Student: The target is Mini-circle protein: MIDTETYLRFCDEALLGMRDLVLDLGDDLANTRPDIPGANSPFAILTHCLGVVARWASTVNLGQIVPRDREAEFLAVGAVTDLAADVDRMRTSLRGWVARTNPQAPPVNPTTGRQDWYATTQGGVLFHVYEELSQHRGHMEVTRDLLLAQARGES

The starting minibinder is: MSDEEIKRRIHEIIVEEARGEELPEAFSVIGLLLTIYIFSRAEGLEVVRRKLEAYMKRSKLGPSILEIAQRISRLILGEE

Folding the sequences together gives this model.
């Protein structure tokens, strides 16, 4: 298995990239949804990412319940500096959760659902967390580009 | 193919093709490609194709990541 510090560095590349992206956009643009049905603001996307980390790395893997309201994450609005602080706190929490992860053990609180193909081990769950973060980093870049184009009137 | 099946197949391609230090970029690029598809699919697959091609042309992806991106694009377009 990839070592803990390398795993956390990979997760940080996604989390810090998204944090810096929302900080660069500022409160107004980060809280704006692109003019596409169903699209989410950068603020909501990153809020959702924090929910993903806590649900899978803590609640599912370790059985430590972290309250989560997935629908509220996609409606989230707020100051980008507050969200950046939340990201930094989550990075600290994730380090603690990963340190307690037994990669070959089953999750303490396994899910039942469409994502169960990766949820047979705690290591697989951590890989899913990383996959989600990295994919949302790319999602965020497209969303940023669209918002900037729309703000300039380019559509 | 359902969105879940597409995501599972993409995961398999990445695990098979990407090297360790390339994993962050590979997953980020996949997120980009999937987002382009989701945002554009109501306009038809030709619009999706043009936007995926435009992204790959303007990006400065290394050869191995570009090959993965091209394979993912063909899968999205139903050509794989």
């Amino acid at each position: 298995m990839i070592d803990t510090e390398t795993y956390l560095r990979f997760c940080d590349e996604a989390l810090l990239g998204m944090r810096d992206l929302v900080l660069d956009l500022g409160d107004d643009l980060a809280n704006t949804r692109p003019d596409i049905p169903g699209a989410n603001s950068p603020f909501a996307i990153l809020t959702h990412c924090l929910g993903v980390v806590a649900r899978w790395a803590s609640t599912v893997n370790l059985g430590q319940i972290v309250p989560r309201d997935r629908e509220a994450e996609f409606l989230a609005v707020g100051a980008v500096t507050d969200l950046a602080a939340d990201v930094d706190r989550m990075r600290t929490s994730l380090r603690g959760w990963v340190a307690r992860t037994n990669p070959q053990a089953p999750p303490v609180n396994p899910t039942t659902g469409r994502q169960d193909w990766y949820a047979t081990t705690q290591g697989g769950v951590l890989f899913h967390v990383y996959e989600e973060l990295s994919q949302h980093r790319g999602h965020m870049e497209v969303t940023r580009d669209l918002l900037l184009a729309q703000a300039r009137g380019e559509s | 193919m359902s969105d879940e099946e597409i995501k599972r197949r993409i995961h398999e391609i990445i695990v098979e093709e990407a090297r360790g230090e390339e994993l962050p970029e590979a997953f980020s690029v996949i997120g980009l490609l999937l987002t382009i598809y989701i945002f554009s699919r109501a306009e038809g697959l030709e619009v999706v194709r043009r936007k995926l091609e435009a992204y790959m042309k303007r990006s400065k992806l290394g050869p191995s990541i570009l090959e993965i991106a091209q394979r993912i694009s063909r899968l999205i377009l139903g050509e794989e």

All structures and outcomes here are a model's predictions, plausible but not confirmed by measurement.

The first mutant is L32A, in the binder's second helix, where Leu32 rests against the target's Gly138 and Val142. What happens?

Tutor: The calculation strongly favors it, and it becomes the working design. Ala32 touches only Gly138. Binder Phe27 gains contact with target Gln135, and binder Ser28 hydrogen-bonds to the Gly138 backbone, though binder Glu4 loses its salt bridge to target Arg114. A smaller side chain probably lets the helices sit closer.

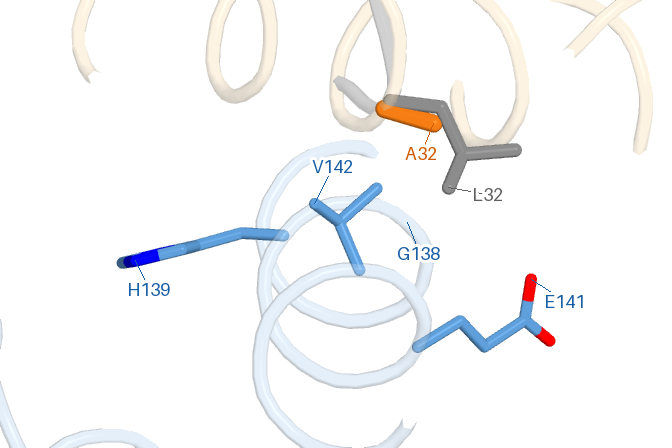
L32A is shown with the old side chain gray, the new one orange, and target Gly138, His139, Glu141 and Val142 blue. Here and below, any dashes link polar atoms that lie close in one sampled model; the text counts only contacts that most of the models share.

Student: What about A32D, replacing that methyl group against target Gly138 with an acidic side chain?

Tutor: The predicted effect is strongly negative, and the model finds no reliable placement for the binder. A carboxylate here would probably shed water without gaining a partner for its charge.

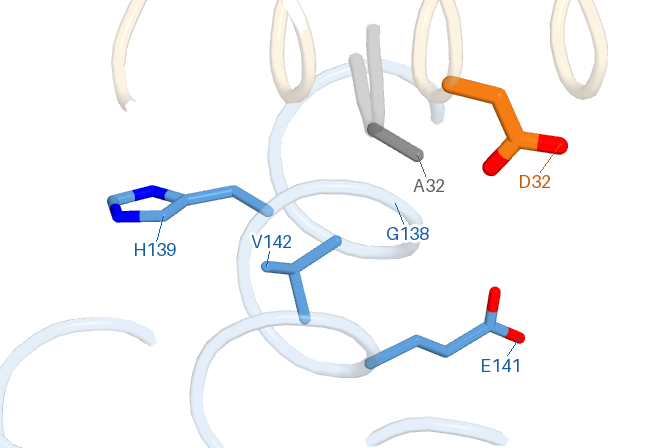
A32D is shown with target Gly138, His139, Glu141 and Val142.

Student: Binder Arg58, in the third helix, forms a salt bridge with target Asp145. How does R58D fare?

Tutor: The calculation is indifferent, so Arg58 stays. Asp58 makes no lasting contact with the target, which suggests that the bridge contributes little.

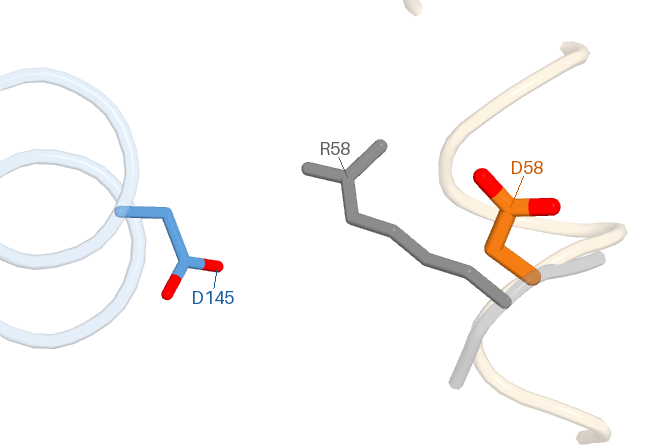
R58D is shown with target Asp145.

Student: Binder Leu23, in the second helix, lies against target Tyr130 and hydrogen-bonds to it through the binder's backbone. What does L23M do?

Tutor: The prediction hardly moves, and Leu23 is kept. Met23 preserves both interactions and also reaches target Phe127. A flexible hydrophobic chain seems an adequate substitute, but its extra contact brings no clear gain.

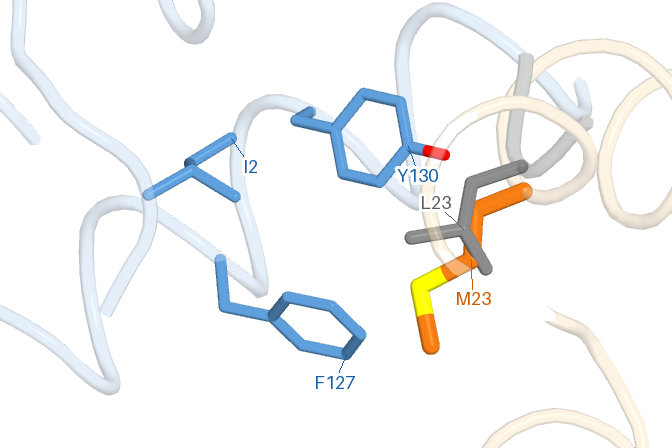
L23M is shown with target Ile2, Phe127 and Tyr130.

Student: And A32M, lengthening the binder's alanine beside target Gly138?

Tutor: It is disfavored. Met32 touches target Glu141 and Val142 as well as Gly138, but binder Ser28 loses its hydrogen bond. Like the original leucine, methionine probably props the helices apart, so touching more residues need not mean fitting better.

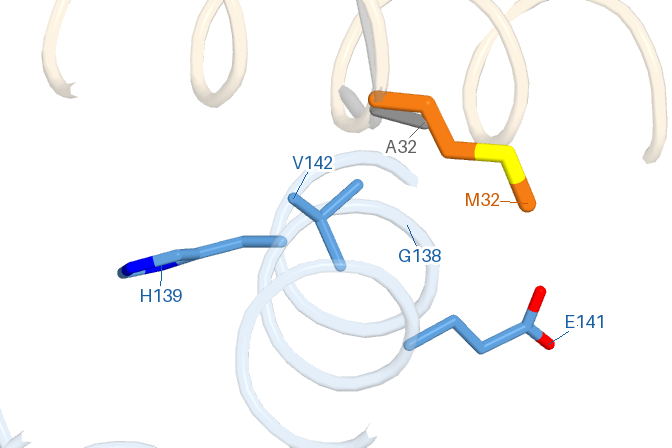
A32M is shown with target Gly138, His139, Glu141 and Val142.

Student: Next door, binder Gly31 only grazes target Gln135, Gly138 and His139. What comes of G31S?

Tutor: The calculation strongly disfavors it and cannot settle on a bound arrangement. Glycine's sparse contacts may reflect an approach so close that even serine has no room.

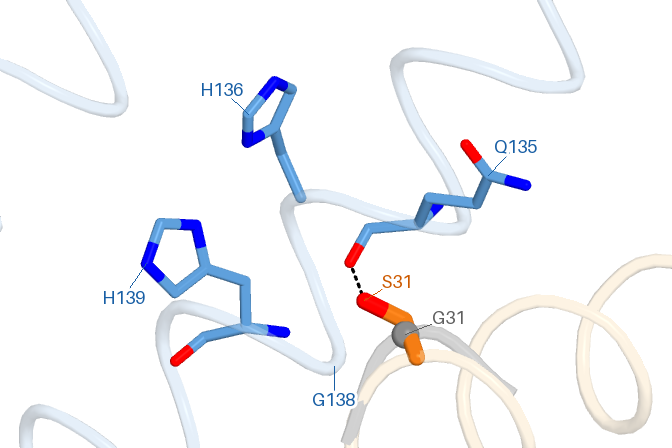
G31S is shown with target Gln135, His136, Gly138 and His139.

Student: L23I swaps the binder's leucine on target Tyr130 for its isomer. How does that compare?

Tutor: The predicted effect is negative. Ile23 touches target Phe127 but gives up both interactions with Tyr130. Binder Phe27 also loses Tyr130, and binder His11 loses target Trp117. Unlike leucine and methionine, isoleucine branches right beside the backbone, which may shift how this whole patch sits.

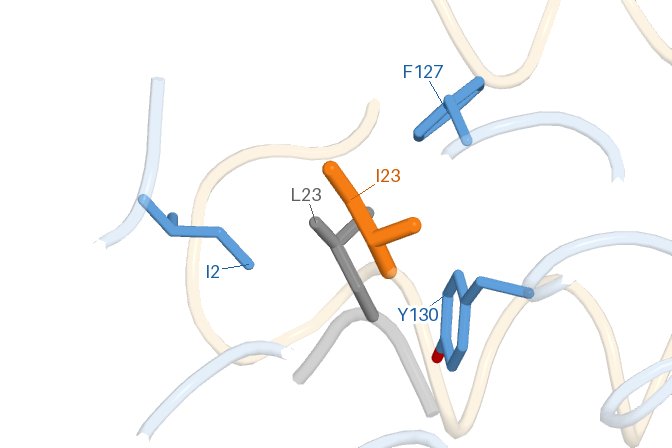
L23I is shown with target Ile2, Phe127 and Tyr130.

Student: Binder Ser28, in the second helix, hydrogen-bonds to the backbone of target Gly138. What about S28D?

Tutor: It comes out about level and is not adopted. Asp28 keeps the modelled hydrogen bond but lies near target Glu141, another negative charge, while binder Leu23 stops nestling against target Tyr130. The contacts do not explain why this costs so little.

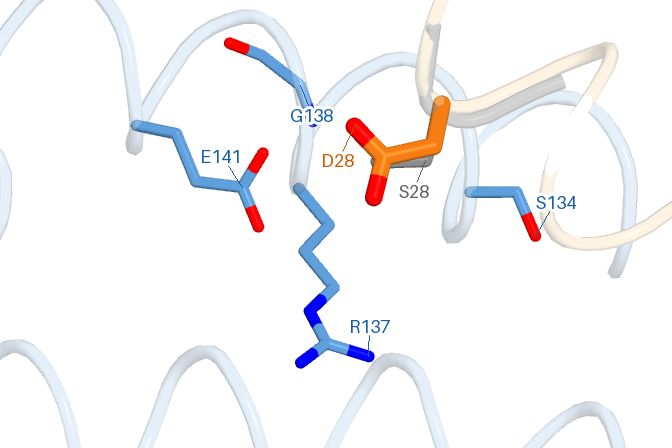
S28D is shown with target Ser134, Arg137, Gly138 and Glu141.

Student: G31L puts a hydrophobic side chain where the binder's glycine skims target Gln135, Gly138 and His139. What is predicted?

Tutor: A large negative effect, with no dependable structure for the complex. Since small, polar serine and bulky, nonpolar leucine both fare badly, the likely problem is space.

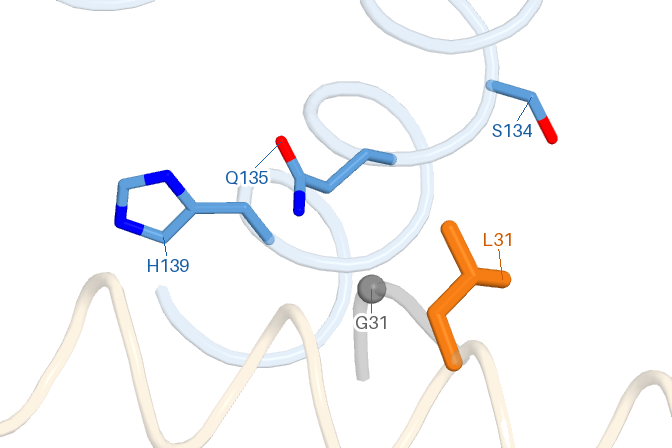
G31L is shown with target Ser134, Gln135 and His139.

Student: A helical turn along, binder Thr35 sits against target His139 and Val142. How does T35K do?

Tutor: The calculation disfavors it. Lys35 keeps His139 but loses Val142. A long, charged chain probably cannot cover that valine as threonine's compact branch does.

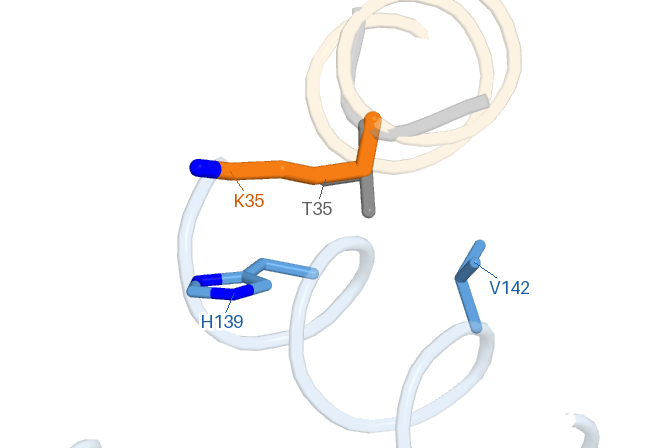
T35K is shown with target His139 and Val142.

Student: In the first helix, binder His11 contacts target Trp117 and Phe127 and hydrogen-bonds to target Glu131. What follows from H11V?

Tutor: The predicted effect is neutral, and His11 remains. Val11 only brushes target Trp117, Glu131 and Gln135, so the histidine's interactions appear dispensable.

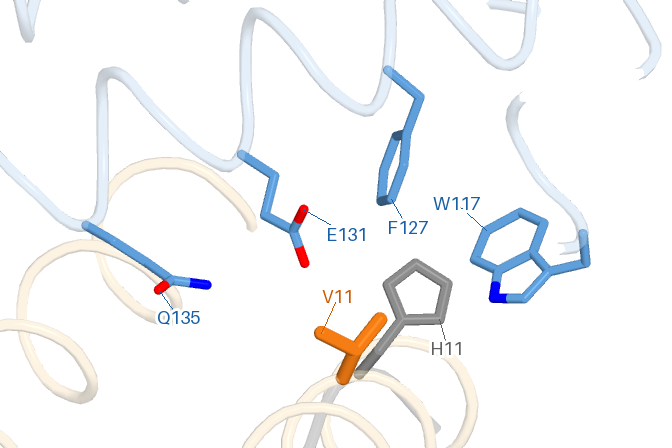
H11V is shown with target Trp117, Phe127, Glu131 and Gln135.

Student: Binder Glu21, early in the second helix, makes glancing contact with target Phe10. What about E21F?

Tutor: That mutant is strongly disfavored, and its placement on the target is uncertain. So light a contact does not explain the result. Glu21 does pair with target Arg9 in the starting design, so its charge may matter.

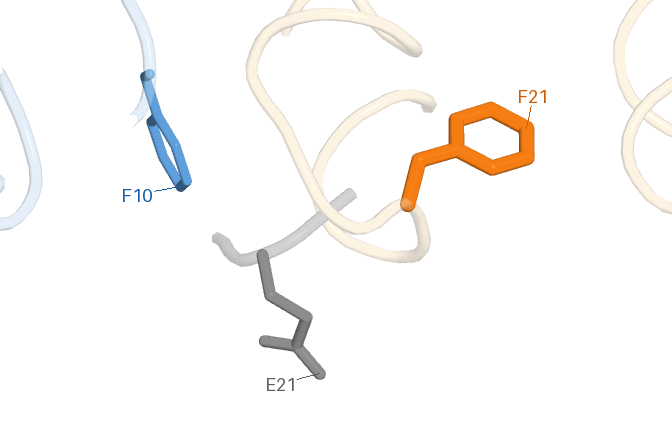
E21F is laid onto the earlier design's pose, with target Phe10 drawn.

Student: T35A trims the binder's threonine against target His139 and Val142. What is the result?

Tutor: The predicted effect is negative, although Ala35 still touches both. Alanine presumably fills the space less fully. Taken with lysine, this suggests a preference for a side chain of about threonine's size and shape.

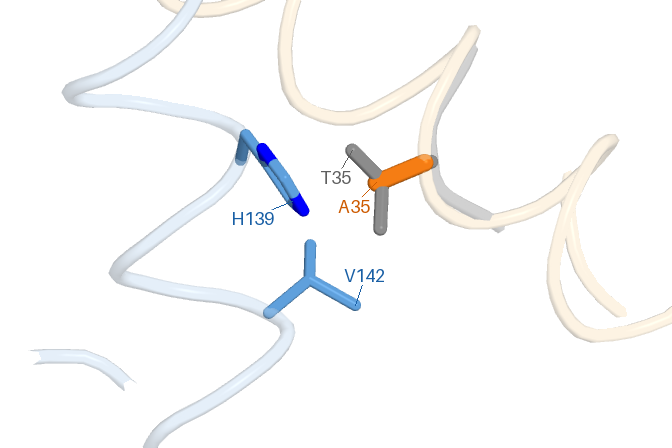
T35A is shown with target His139 and Val142.

Student: S28F trades the binder's hydrogen bond to target Gly138 for an aromatic ring. How does it fare?

Tutor: The calculation sees little difference, so the working design stands. Phe28 lies against target Glu13, Ala14, Ser134 and Arg137, and that packing may simply offset the lost bond.

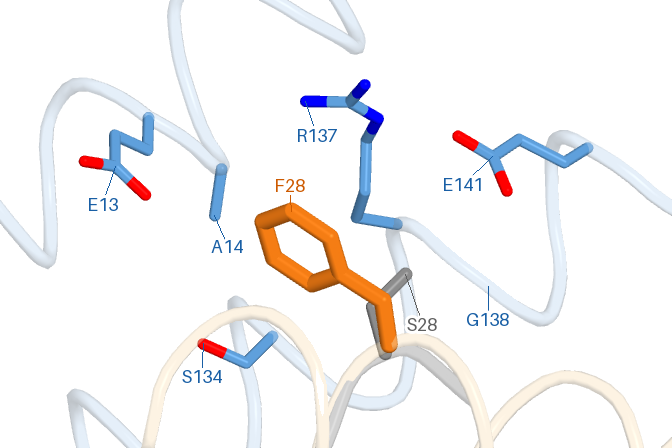
S28F is shown with target Glu13, Ala14, Ser134, Arg137, Gly138 and Glu141.

Student: And S28R, putting a long, positive side chain in place of the same serine at target Gly138?

Tutor: It is strongly favored and joins L32A in the working design. Arg28 lies along target Arg137 and Glu141 and forms a salt bridge with the latter. Aspartate and phenylalanine bring no gain, so reaching Glu141 with an opposite charge is the likely advantage.

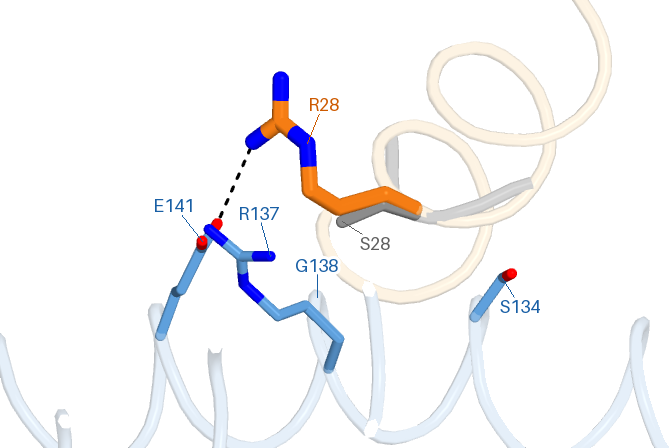
S28R is shown with target Ser134, Arg137, Gly138 and Glu141.

Student: Binder Phe39, in the second helix, touches the target's loop residues Ile36 and Ala39 and its helical Val142 and Leu146. What does F39K do?

Tutor: The predicted effect is large and negative. Lys39 keeps the loop contacts but loses Val142 and Leu146. The ring probably spans a hydrophobic patch that a slender, charged chain covers poorly.

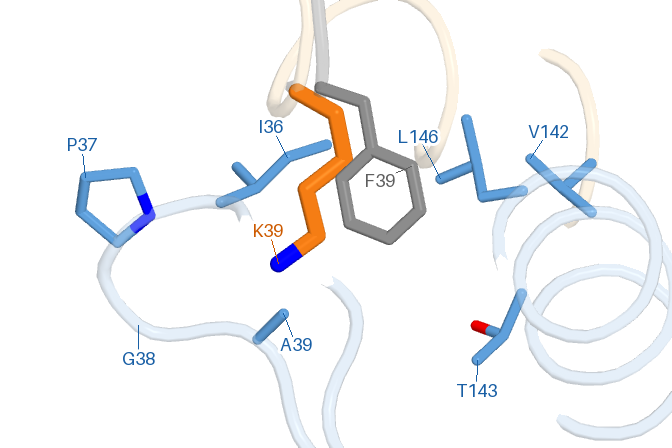
F39K is shown with target Ile36, Pro37, Gly38, Ala39, Val142, Thr143 and Leu146.

Student: Binder Ile30, also in the second helix, scarcely reaches target Gln135. What about I30A?

Tutor: The calculation strongly favors it, and it enters the working design. Ala30 touches Gln135 just as lightly, and binder Arg58 loses its bridge to target Asp145. These contacts do not account for the gain, though less bulk might let the binder's helices settle differently.

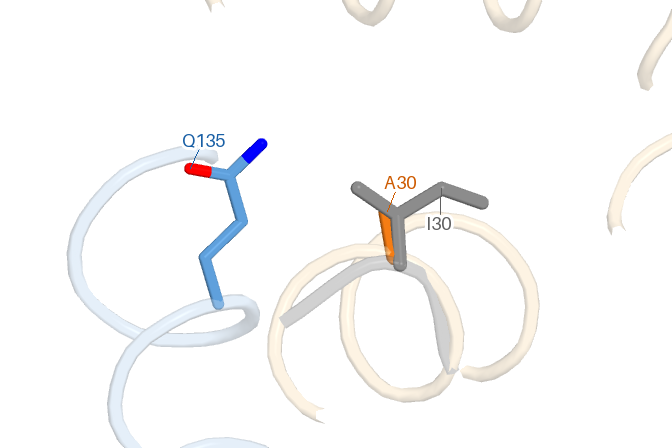
I30A is shown with target Gln135.

Student: Which design comes out best overall?

Tutor: The one carrying L32A, S28R and I30A, which is strongly favored over the start and has a confidently predicted interface: MSDEEIKRRIHEIIVEEARGEELPEAFRVAGALLTIYIFSRAEGLEVVRRKLEAYMKRSKLGPSILEIAQRISRLILGEE

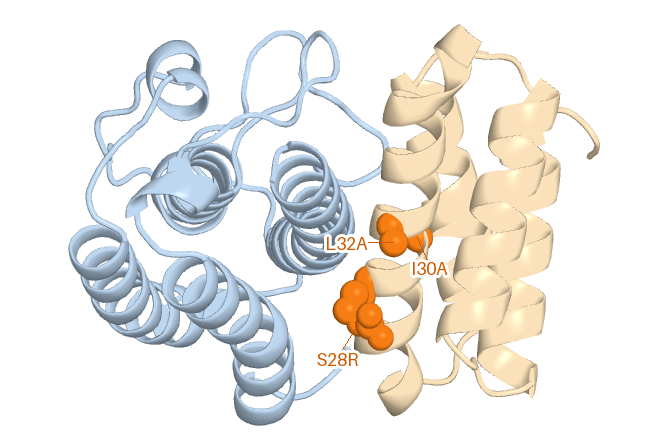
The final complex is shown with the target pale blue, the binder pale orange, and side chains that differ from the start as orange spheres.

Student: So what does this target want from a binder?

Tutor: The predictions favor a helix with very small residues facing target Gly138: glycine at binder position 31 and alanine at 32. Alanine is also preferred to isoleucine at 30, for less clear reasons. Around these, they favor binder Arg28 pairing with target Glu141, compact Thr35 against target His139 and Val142, and aromatic Phe39 across the hydrophobic patch.

Toward the other end, leucine or methionine suits binder position 23 against target Tyr130. Binder Glu21, which pairs with target Arg9 in the final model, is best retained. Binder Pro24 and Phe27 also cover target aromatic residues, though no mutant tests them, while positions 11 and 58 tolerate the edits tried.

The predictions argue against adding a side chain at 31, bulk or negative charge at 32, isoleucine at 23, phenylalanine at 21, alanine or lysine at 35, and lysine at 39.